Scientist: How does a binder grip a surface of loops where exposed hydrophobic side chains sit among acidic ones? Our target is a bacterial copper-binding protein of the cupredoxin family, and we start from a 91-residue minibinder.

Target: MAHEMTSEVKIDNFSFSPATLQIKAGTKVTWTNADDIPHTVVSDDKIFKSKALDTDEKFSFTFDKPGTYPYFCSLHPKMTAKVVVQ

Starting binder: MSEEEKYKKIIKKLYKLLASIDPKKEKRVRKKLKKVEDPETQARMLAFALVLKLKKMKDKKEKKEYWKKLKEILKNNPKLLKELEEEFESN

Predicted structure:
Amino acid sequence: MAHEMTSEVKIDNFSFSPATLQIKAGTKVTWTNADDIPHTVVSDDKIFKSKALDTDEKFSFTFDKPGTYPYFCSLHPKMTAKVVVQ
Amino acid sequence: MSEEEKYKKIIKKLYKLLASIDPKKEKRVRKKLKKVEDPETQARMLAFALVLKLKKMKDKKEKKEYWKKLKEILKNNPKLLKELEEEFESN
């Protein structure tokens, strides 16, 4: 039976933690907004785009292809991070 | 009027609107956003906090009235207003 690989990114204090997430292809990544203000998760290359996430709301995306996936918060564009997929 | 002054006026009106809906939320958002030095970014984040509040309102007449007030505050910022309209209309 195939195992579902998962990983998590926390959104808090105007940052994504971890700012660089290293995963294997096939991993489902879940972002959770722990901040008191809304944030978004938007890929630079338009591969994924969340709605505005209120406190405690989540967004998930499964990364099937190796590569580097930079992303940012469209509400606060200086908040940047990346997912590195092997 | 400078772009900075335009956003500062918008921010004042947005906080007043948020306080009329949820004064505790207004206080928490204000405390958090004081760390954001760029007025445009502060206005955007505050406006989105408001839109998410409005989307969760169960009273459809009240939601419509607050949405109208929010649009009036942003009438001279069509770029931000378009972003909020897209969020408000999304499921």
């Amino acid at each position: 039976m195939a195992h579902e690989m998962t990983s998590e990114v926390k959104i808090d204090n105007f940052s994504f933690s971890p700012a660089t997430l290293q995963i294997k292809a096939g991993t489902k990544v879940t972002w959770t907004n722990a901040d008191d203000i809304p944030h978004t998760v938007v890929s630079d290359d338009k591969i994924f785009k969340s709605k505005a996430l209120d406190t405690d709301e989540k967004f998930s995306f499964t990364f099937d292809k190796p590569g580097t996936y930079p992303y940012f918060c469209s509400l606060h564009p200086k908040m940047t991070a990346k997912v590195v997929v092997q | 009027m400078s772009e900075e002054e335009k956003y500062k006026k918008i921010i004042k009106k947005l906080y007043k609107l948020l306080a009329s809906i949820d004064p505790k939320k207004e206080k928490r958002v204000r405390k958090k956003l004081k760390k954001v030095e760029d007025p445009e970014t502060q206005a955007r984040m505050l406006a989105f906090a408001l839109v998410l509040k409005l989307k969760k309102m169960k009273d459809k007449k009240e939601k419509k009235e607050y949405w109208k007030k929010l649009k009036e505050i942003l009438k001279n910022n069509p770029k931000l207003l378009k972003e909020l309209e897209e969020e408000f209309e999304s499921n």

Colleague: It has to cover the target's F14, I37, P38 and L75 while accommodating D35, D36 and D54, which are costly to strip of water. Every structure and outcome here is computed, with no experiment behind it.

Scientist: Each trial makes swaps in the best binder so far, the parent. Is L52Y predicted to bind more strongly?

Colleague: No, far more weakly. In helix 3, the binder's L52 lies against the target's P38, A52 and D54. Tyrosine loses D54, and two hydrophobic contacts elsewhere go too, suggesting that the ring unsettles the fit.

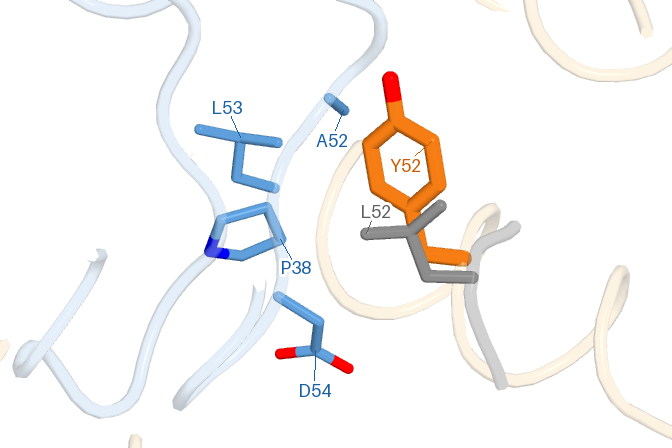
L52Y beside target P38, A52, L53 and D54, with the old side chain gray, the new one orange and target residues blue. Only one of the repeated predictions is pictured each time, with dashes for its possible hydrogen bonds; the text counts only contacts that most of the models share.

Scientist: Is K32M, in helix 2, the better binder?

Colleague: Yes, it is predicted to be better and becomes the parent. Lysine touches target F14, hydrogen-bonds to N13 and forms a salt bridge with D35. Methionine gives up those polar bonds but rests on F14, D35 and I37, while binder K35 takes over the bond to N13. Covering the hydrophobic patch seems worth more than the charge pair.

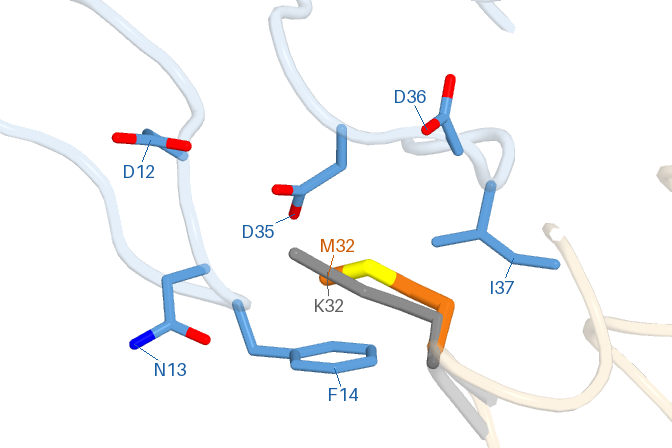
K32M with target N13, F14, D35 and I37.

Scientist: True or false: K53Q binds less tightly than the parent.

Colleague: False; predicted binding is roughly equal, so the parent stays. This helix 3 lysine has no lasting contact, and glutamine only grazes target D54.

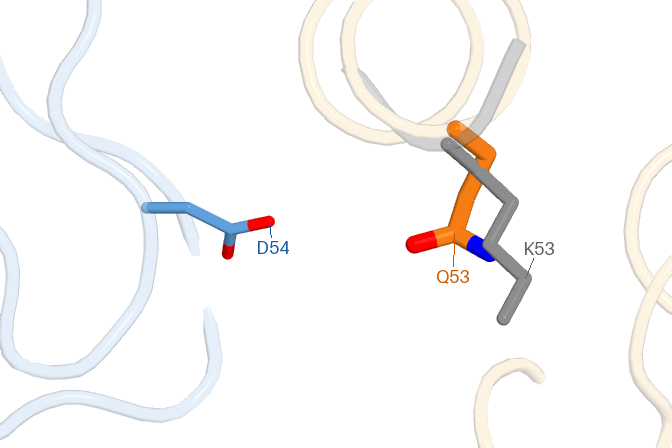
K53Q near target D54.

Scientist: M45I: gain, loss or wash?

Colleague: A predicted loss. From helix 3, methionine reaches target F14, I37, L75 and H76. Isoleucine touches only I37 and P38. A shorter, branched side chain apparently cannot span those loops.

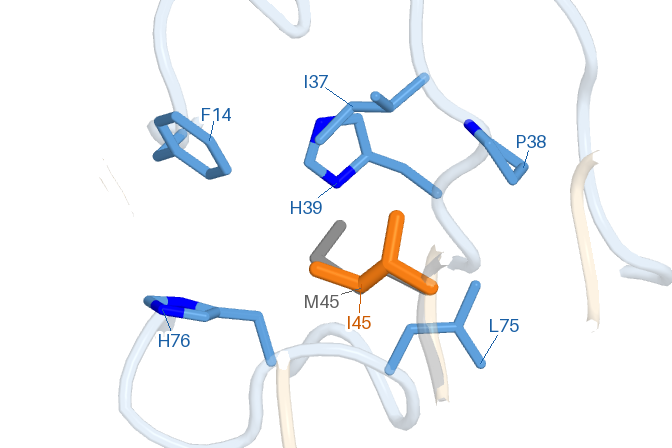
M45I among target F14, I37, P38, L75 and H76.

Scientist: Is binding enhanced by M32W+K35N+L52V+E87L?

Colleague: No, it is greatly diminished in the prediction. Binder W32 and N35 both lose target F14, and N35 also drops the bond to N13. V52 leaves target A52, and L87, in helix 5, trades a hydrogen bond to that residue's backbone for contact with L75. Uncovering F14 may matter, but no single swap can be blamed.

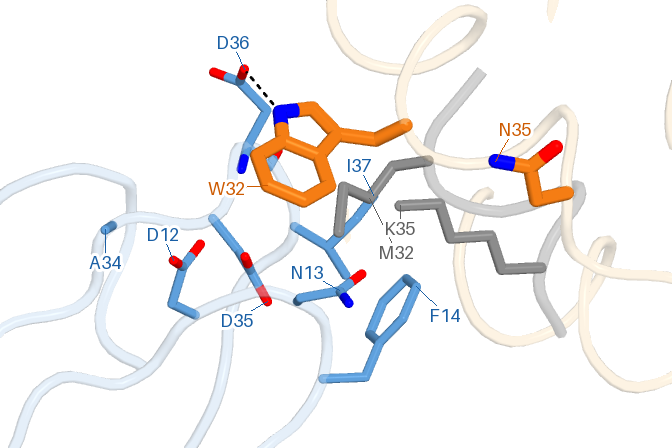
M32W+K35N near target N13, F14, D35, D36 and I37.

Scientist: Is F48D a stronger binder?

Colleague: No, it is modelled as much weaker. The helix 3 phenylalanine covers target L75, whereas aspartate only brushes L75 and P38. Binder R44 and M45 lose L75 as well. A charge probably suits this greasy spot poorly, and new polar bonds elsewhere do not compensate.

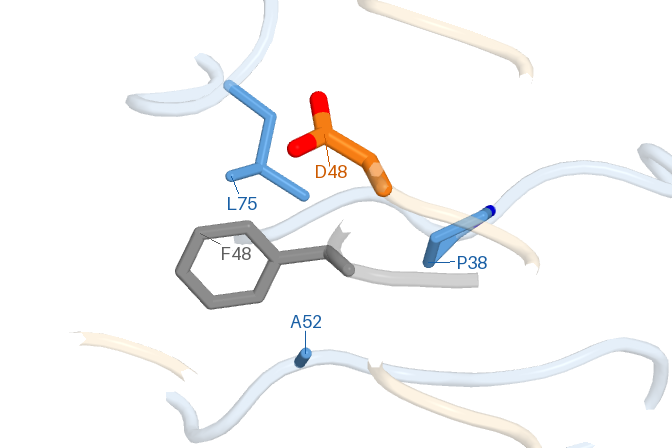
F48D with target P38, A52 and L75.

Scientist: Does L52T make a better binder?

Colleague: No, the predictions put it on par, and leucine stays. Threonine loses target A52 but keeps P38 and D54, while binder R28 gains a salt bridge to D36. The position seems to accept a small, partly polar residue.

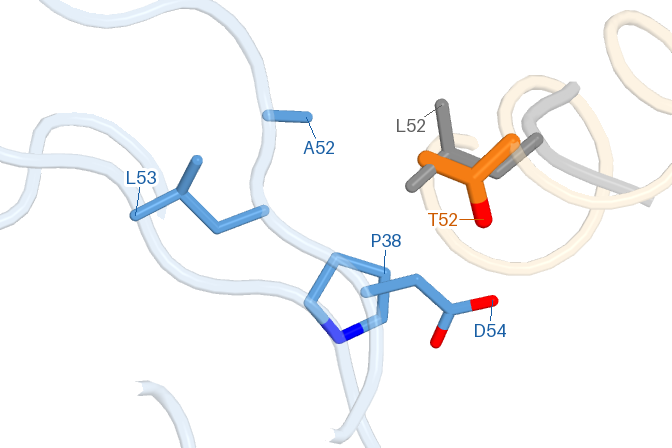
L52T beside target P38, A52 and D54.

Scientist: True or false: K25Y+T41F+R44V+A49Y binds less tightly.

Colleague: True, as predicted. Tyrosine at 25 forfeits a salt bridge to target D54. In helix 3, F41 extends from target H76 to P77 and K78, V44 keeps L75, and Y49 adds I37 to P38. Broader contact does not ensure a better fit, though the swaps' effects cannot be separated.

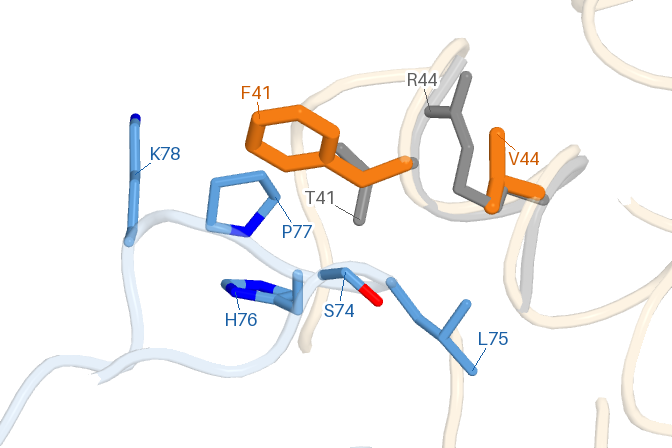
T41F+R44V along target L75, H76, P77 and K78.

Scientist: Gain, loss or wash for L52W?

Colleague: A large predicted loss. Tryptophan keeps target P38 and A52 but exchanges D54 for K51, and binder R44 comes off L75. Taken with tyrosine and threonine, this suggests limited room at 52.

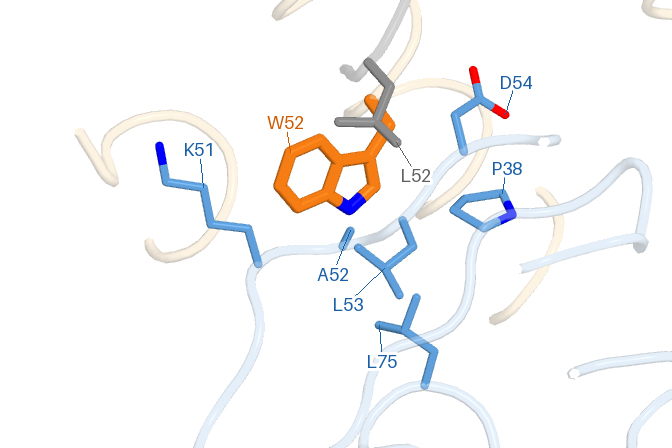
L52W with target P38, K51, A52 and D54.

Scientist: Does T41L enhance binding?

Colleague: No, computed binding is diminished. Both residues touch target H76, but with leucine, binder M45 loses L75 while R44 gains hydrogen bonds to the target's backbone. Leucine may disturb its neighbours' packing.

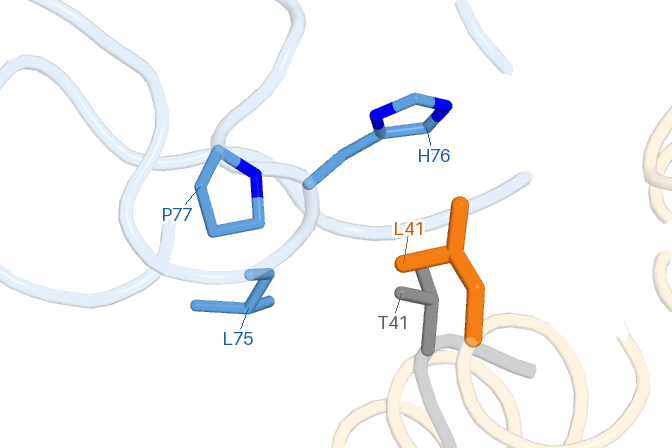
T41L beside target L75, H76 and P77.

Scientist: Is V29W+L33V+R44W+K56H stronger than the parent?

Colleague: No, it is expected to be far weaker. In helix 2, V29 and L33 both press on target I37, which their replacements hardly reach. Binder W44 loses L75, and H56 loses the salt bridges to D54 and E57. Several supports vanish together, so the cause is unresolved.

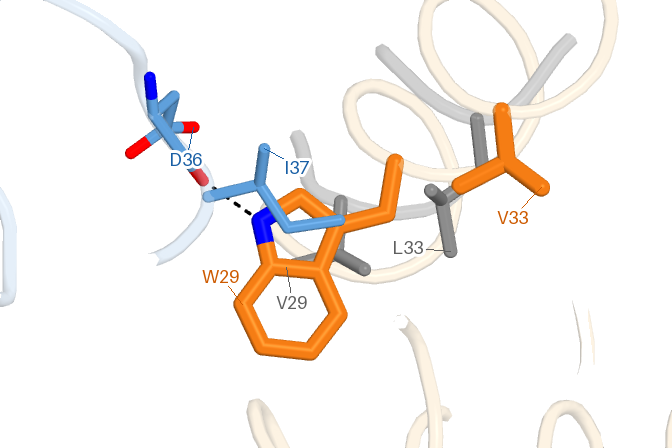
V29W+L33V near target D36 and I37.

Scientist: Is L14N+Y15L+T41I+L50V the better binder?

Colleague: Yes, it is predicted to be better, and all four swaps carry forward. Binder positions 14 and 15, in helix 1, and 50, in helix 3, make no lasting target contact before or after. Isoleucine touches target H76 as threonine does, and binder K25 gains a hydrogen bond to T55. The contacts explain little here.

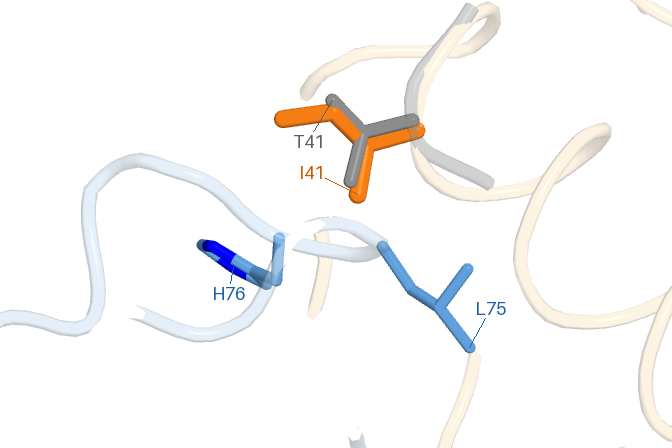
T41I next to target L75 and H76.

Scientist: True or false: reverting with I41T loosens binding.

Colleague: False; modelled binding is about equal, and isoleucine stays. Either residue meets target H76. That suggests the preceding gain owes more to the other three swaps, perhaps through the binder's own packing.

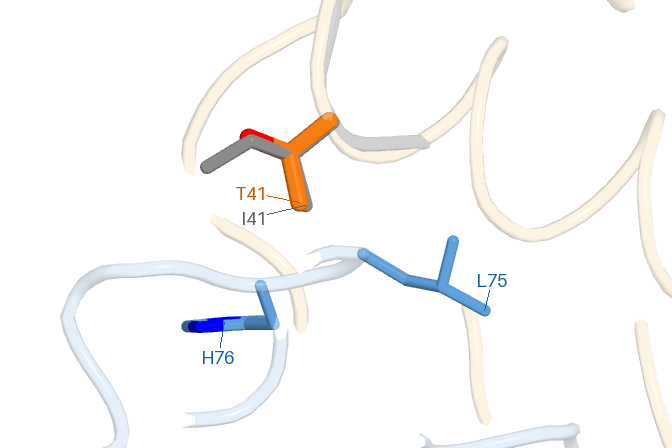
I41T next to target L75 and H76.

Scientist: M32K+V36Y+F48V+N91E: gain, loss or wash?

Colleague: A heavy loss in the prediction. Lysine adds bonds to target D12, N13 and D35, the loop tyrosine hydrogen-bonds to H76, and terminal E91 bonds to the backbone of K51. Valine at 48 touches target P38 and L75, but binder K35 loses N13 and F14. Reversing the helpful K32M and shrinking F48 are plausible costs, though neither is isolated here.

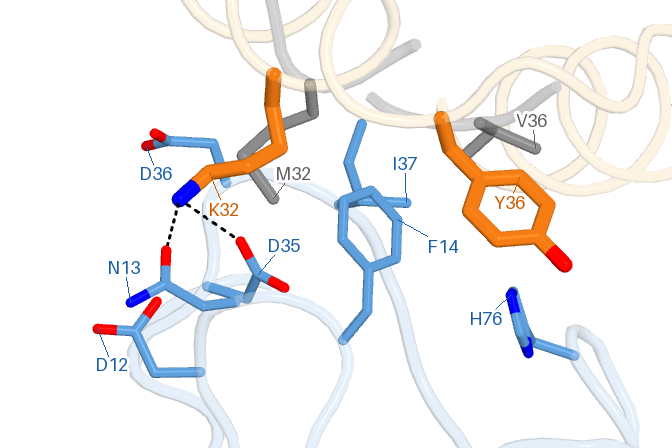
M32K+V36Y with target D12, N13, F14, D35 and H76.

Scientist: Is binding enhanced by N91Q?

Colleague: No, predicted binding is essentially unaltered, so it is not kept. Either amide at the binder's tail just skims target K51.

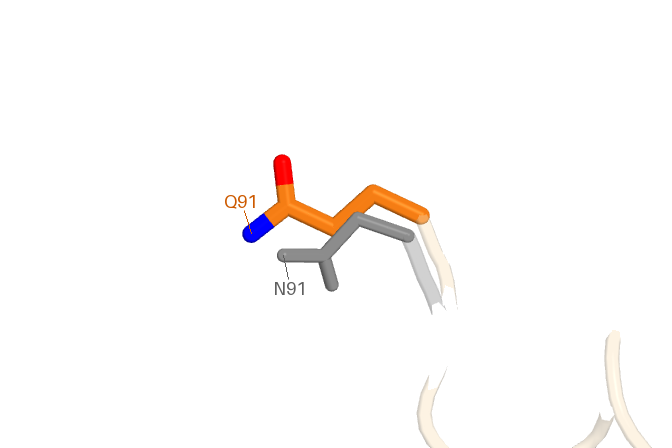
N91Q, with no target residue close enough to be drawn.

Scientist: Is K56W a stronger binder?

Colleague: No, it is computed to be equivalent, and lysine stays. Tryptophan gives up this helix 3 position's salt bridges to target D54 and E57 and finds no stable replacement. Those pairs probably add little because water competes for them.

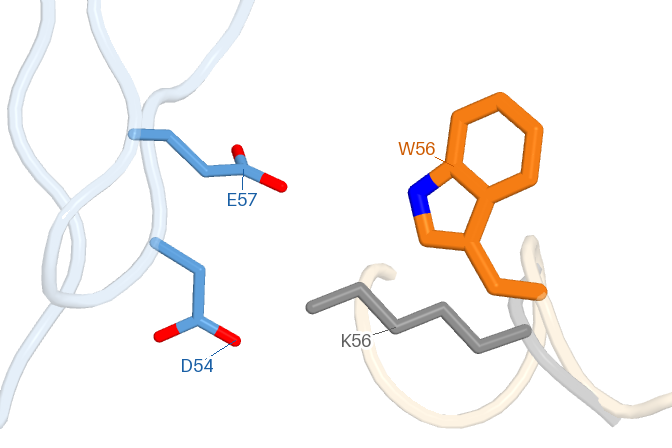
K56W near target D54 and E57.

Scientist: Does K35V+I41N+M45Q+L52K give a better binder?

Colleague: No, a far poorer one by prediction. Binder V35 keeps target F14 but loses N13, and N41 only grazes H76. Q45 loses F14 while bonding to the backbone of L75, and K52 adds a salt bridge to E57. Polar bonds seem a poor exchange for hydrophobic cover, though the blame cannot be divided.

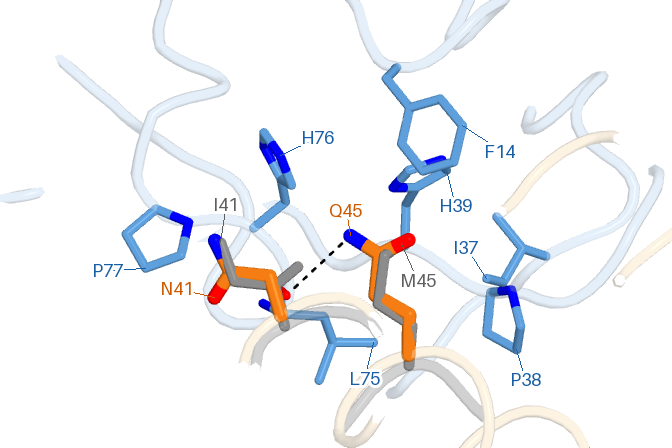
M45Q+I41N among target F14, I37, L75 and H76.

Scientist: True or false: R28Q+K35F+M45Q+L52I binds less tightly.

Colleague: True, much less tightly in the model. Binder Q28, in helix 2, and I52 keep their predecessors' contacts. F35 loses target N13 and scarcely reaches F14, Q45 loses F14 and H76, and binder V29 leaves I37. Exposing F14 is again a possible cause.

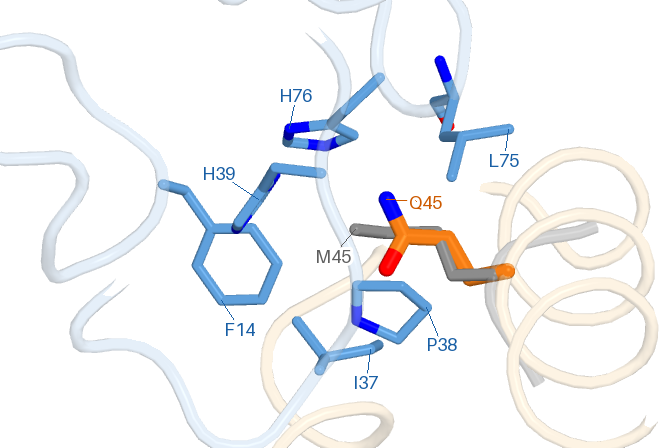
M45Q with target F14, I37, L75 and H76.

Scientist: Which design comes out best overall?

Colleague: The one carrying L14N+Y15L+K32M+T41I+L50V. It is predicted to bind better than the start, with a confidently modelled interface.

Final binder: MSEEEKYKKIIKKNLKLLASIDPKKEKRVRKMLKKVEDPEIQARMLAFAVVLKLKKMKDKKEKKEYWKKLKEILKNNPKLLKELEEEFESN

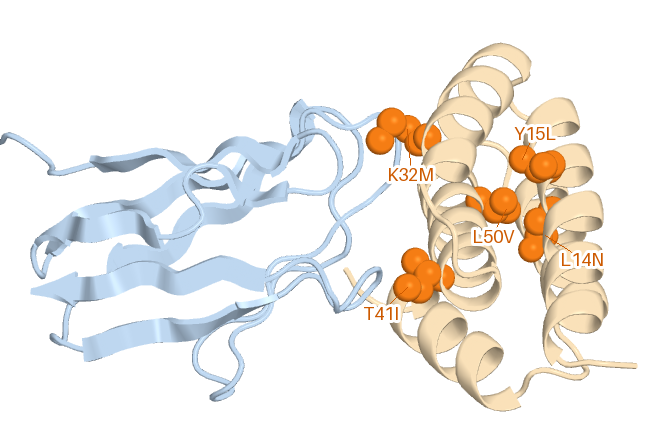
The whole final complex, with the target pale blue, the binder pale orange and side chains that differ from the start as orange spheres.

Scientist: So what does this target want from a binder?

Colleague: The predictions favor hydrophobic cover over the target's F14, I37, P38 and L75, supplied mainly by helices 2 and 3. The best evidence is for flexible methionines at binder positions 32 and 45, and for phenylalanine over aspartate at 48. Leucine or threonine suits 52, and isoleucine or threonine, both branched near the backbone, suits 41. Binder V29 and L33 on target I37, and K35 on N13 and F14, look worth keeping, although they change only in combinations. Binder positions 53, 56 and 91 tolerate the single swaps tried.

The predictions argue against large rings at 52, leucine at 41, isoleucine at 45, and giving up central hydrophobic contact to gain salt bridges or hydrogen bonds.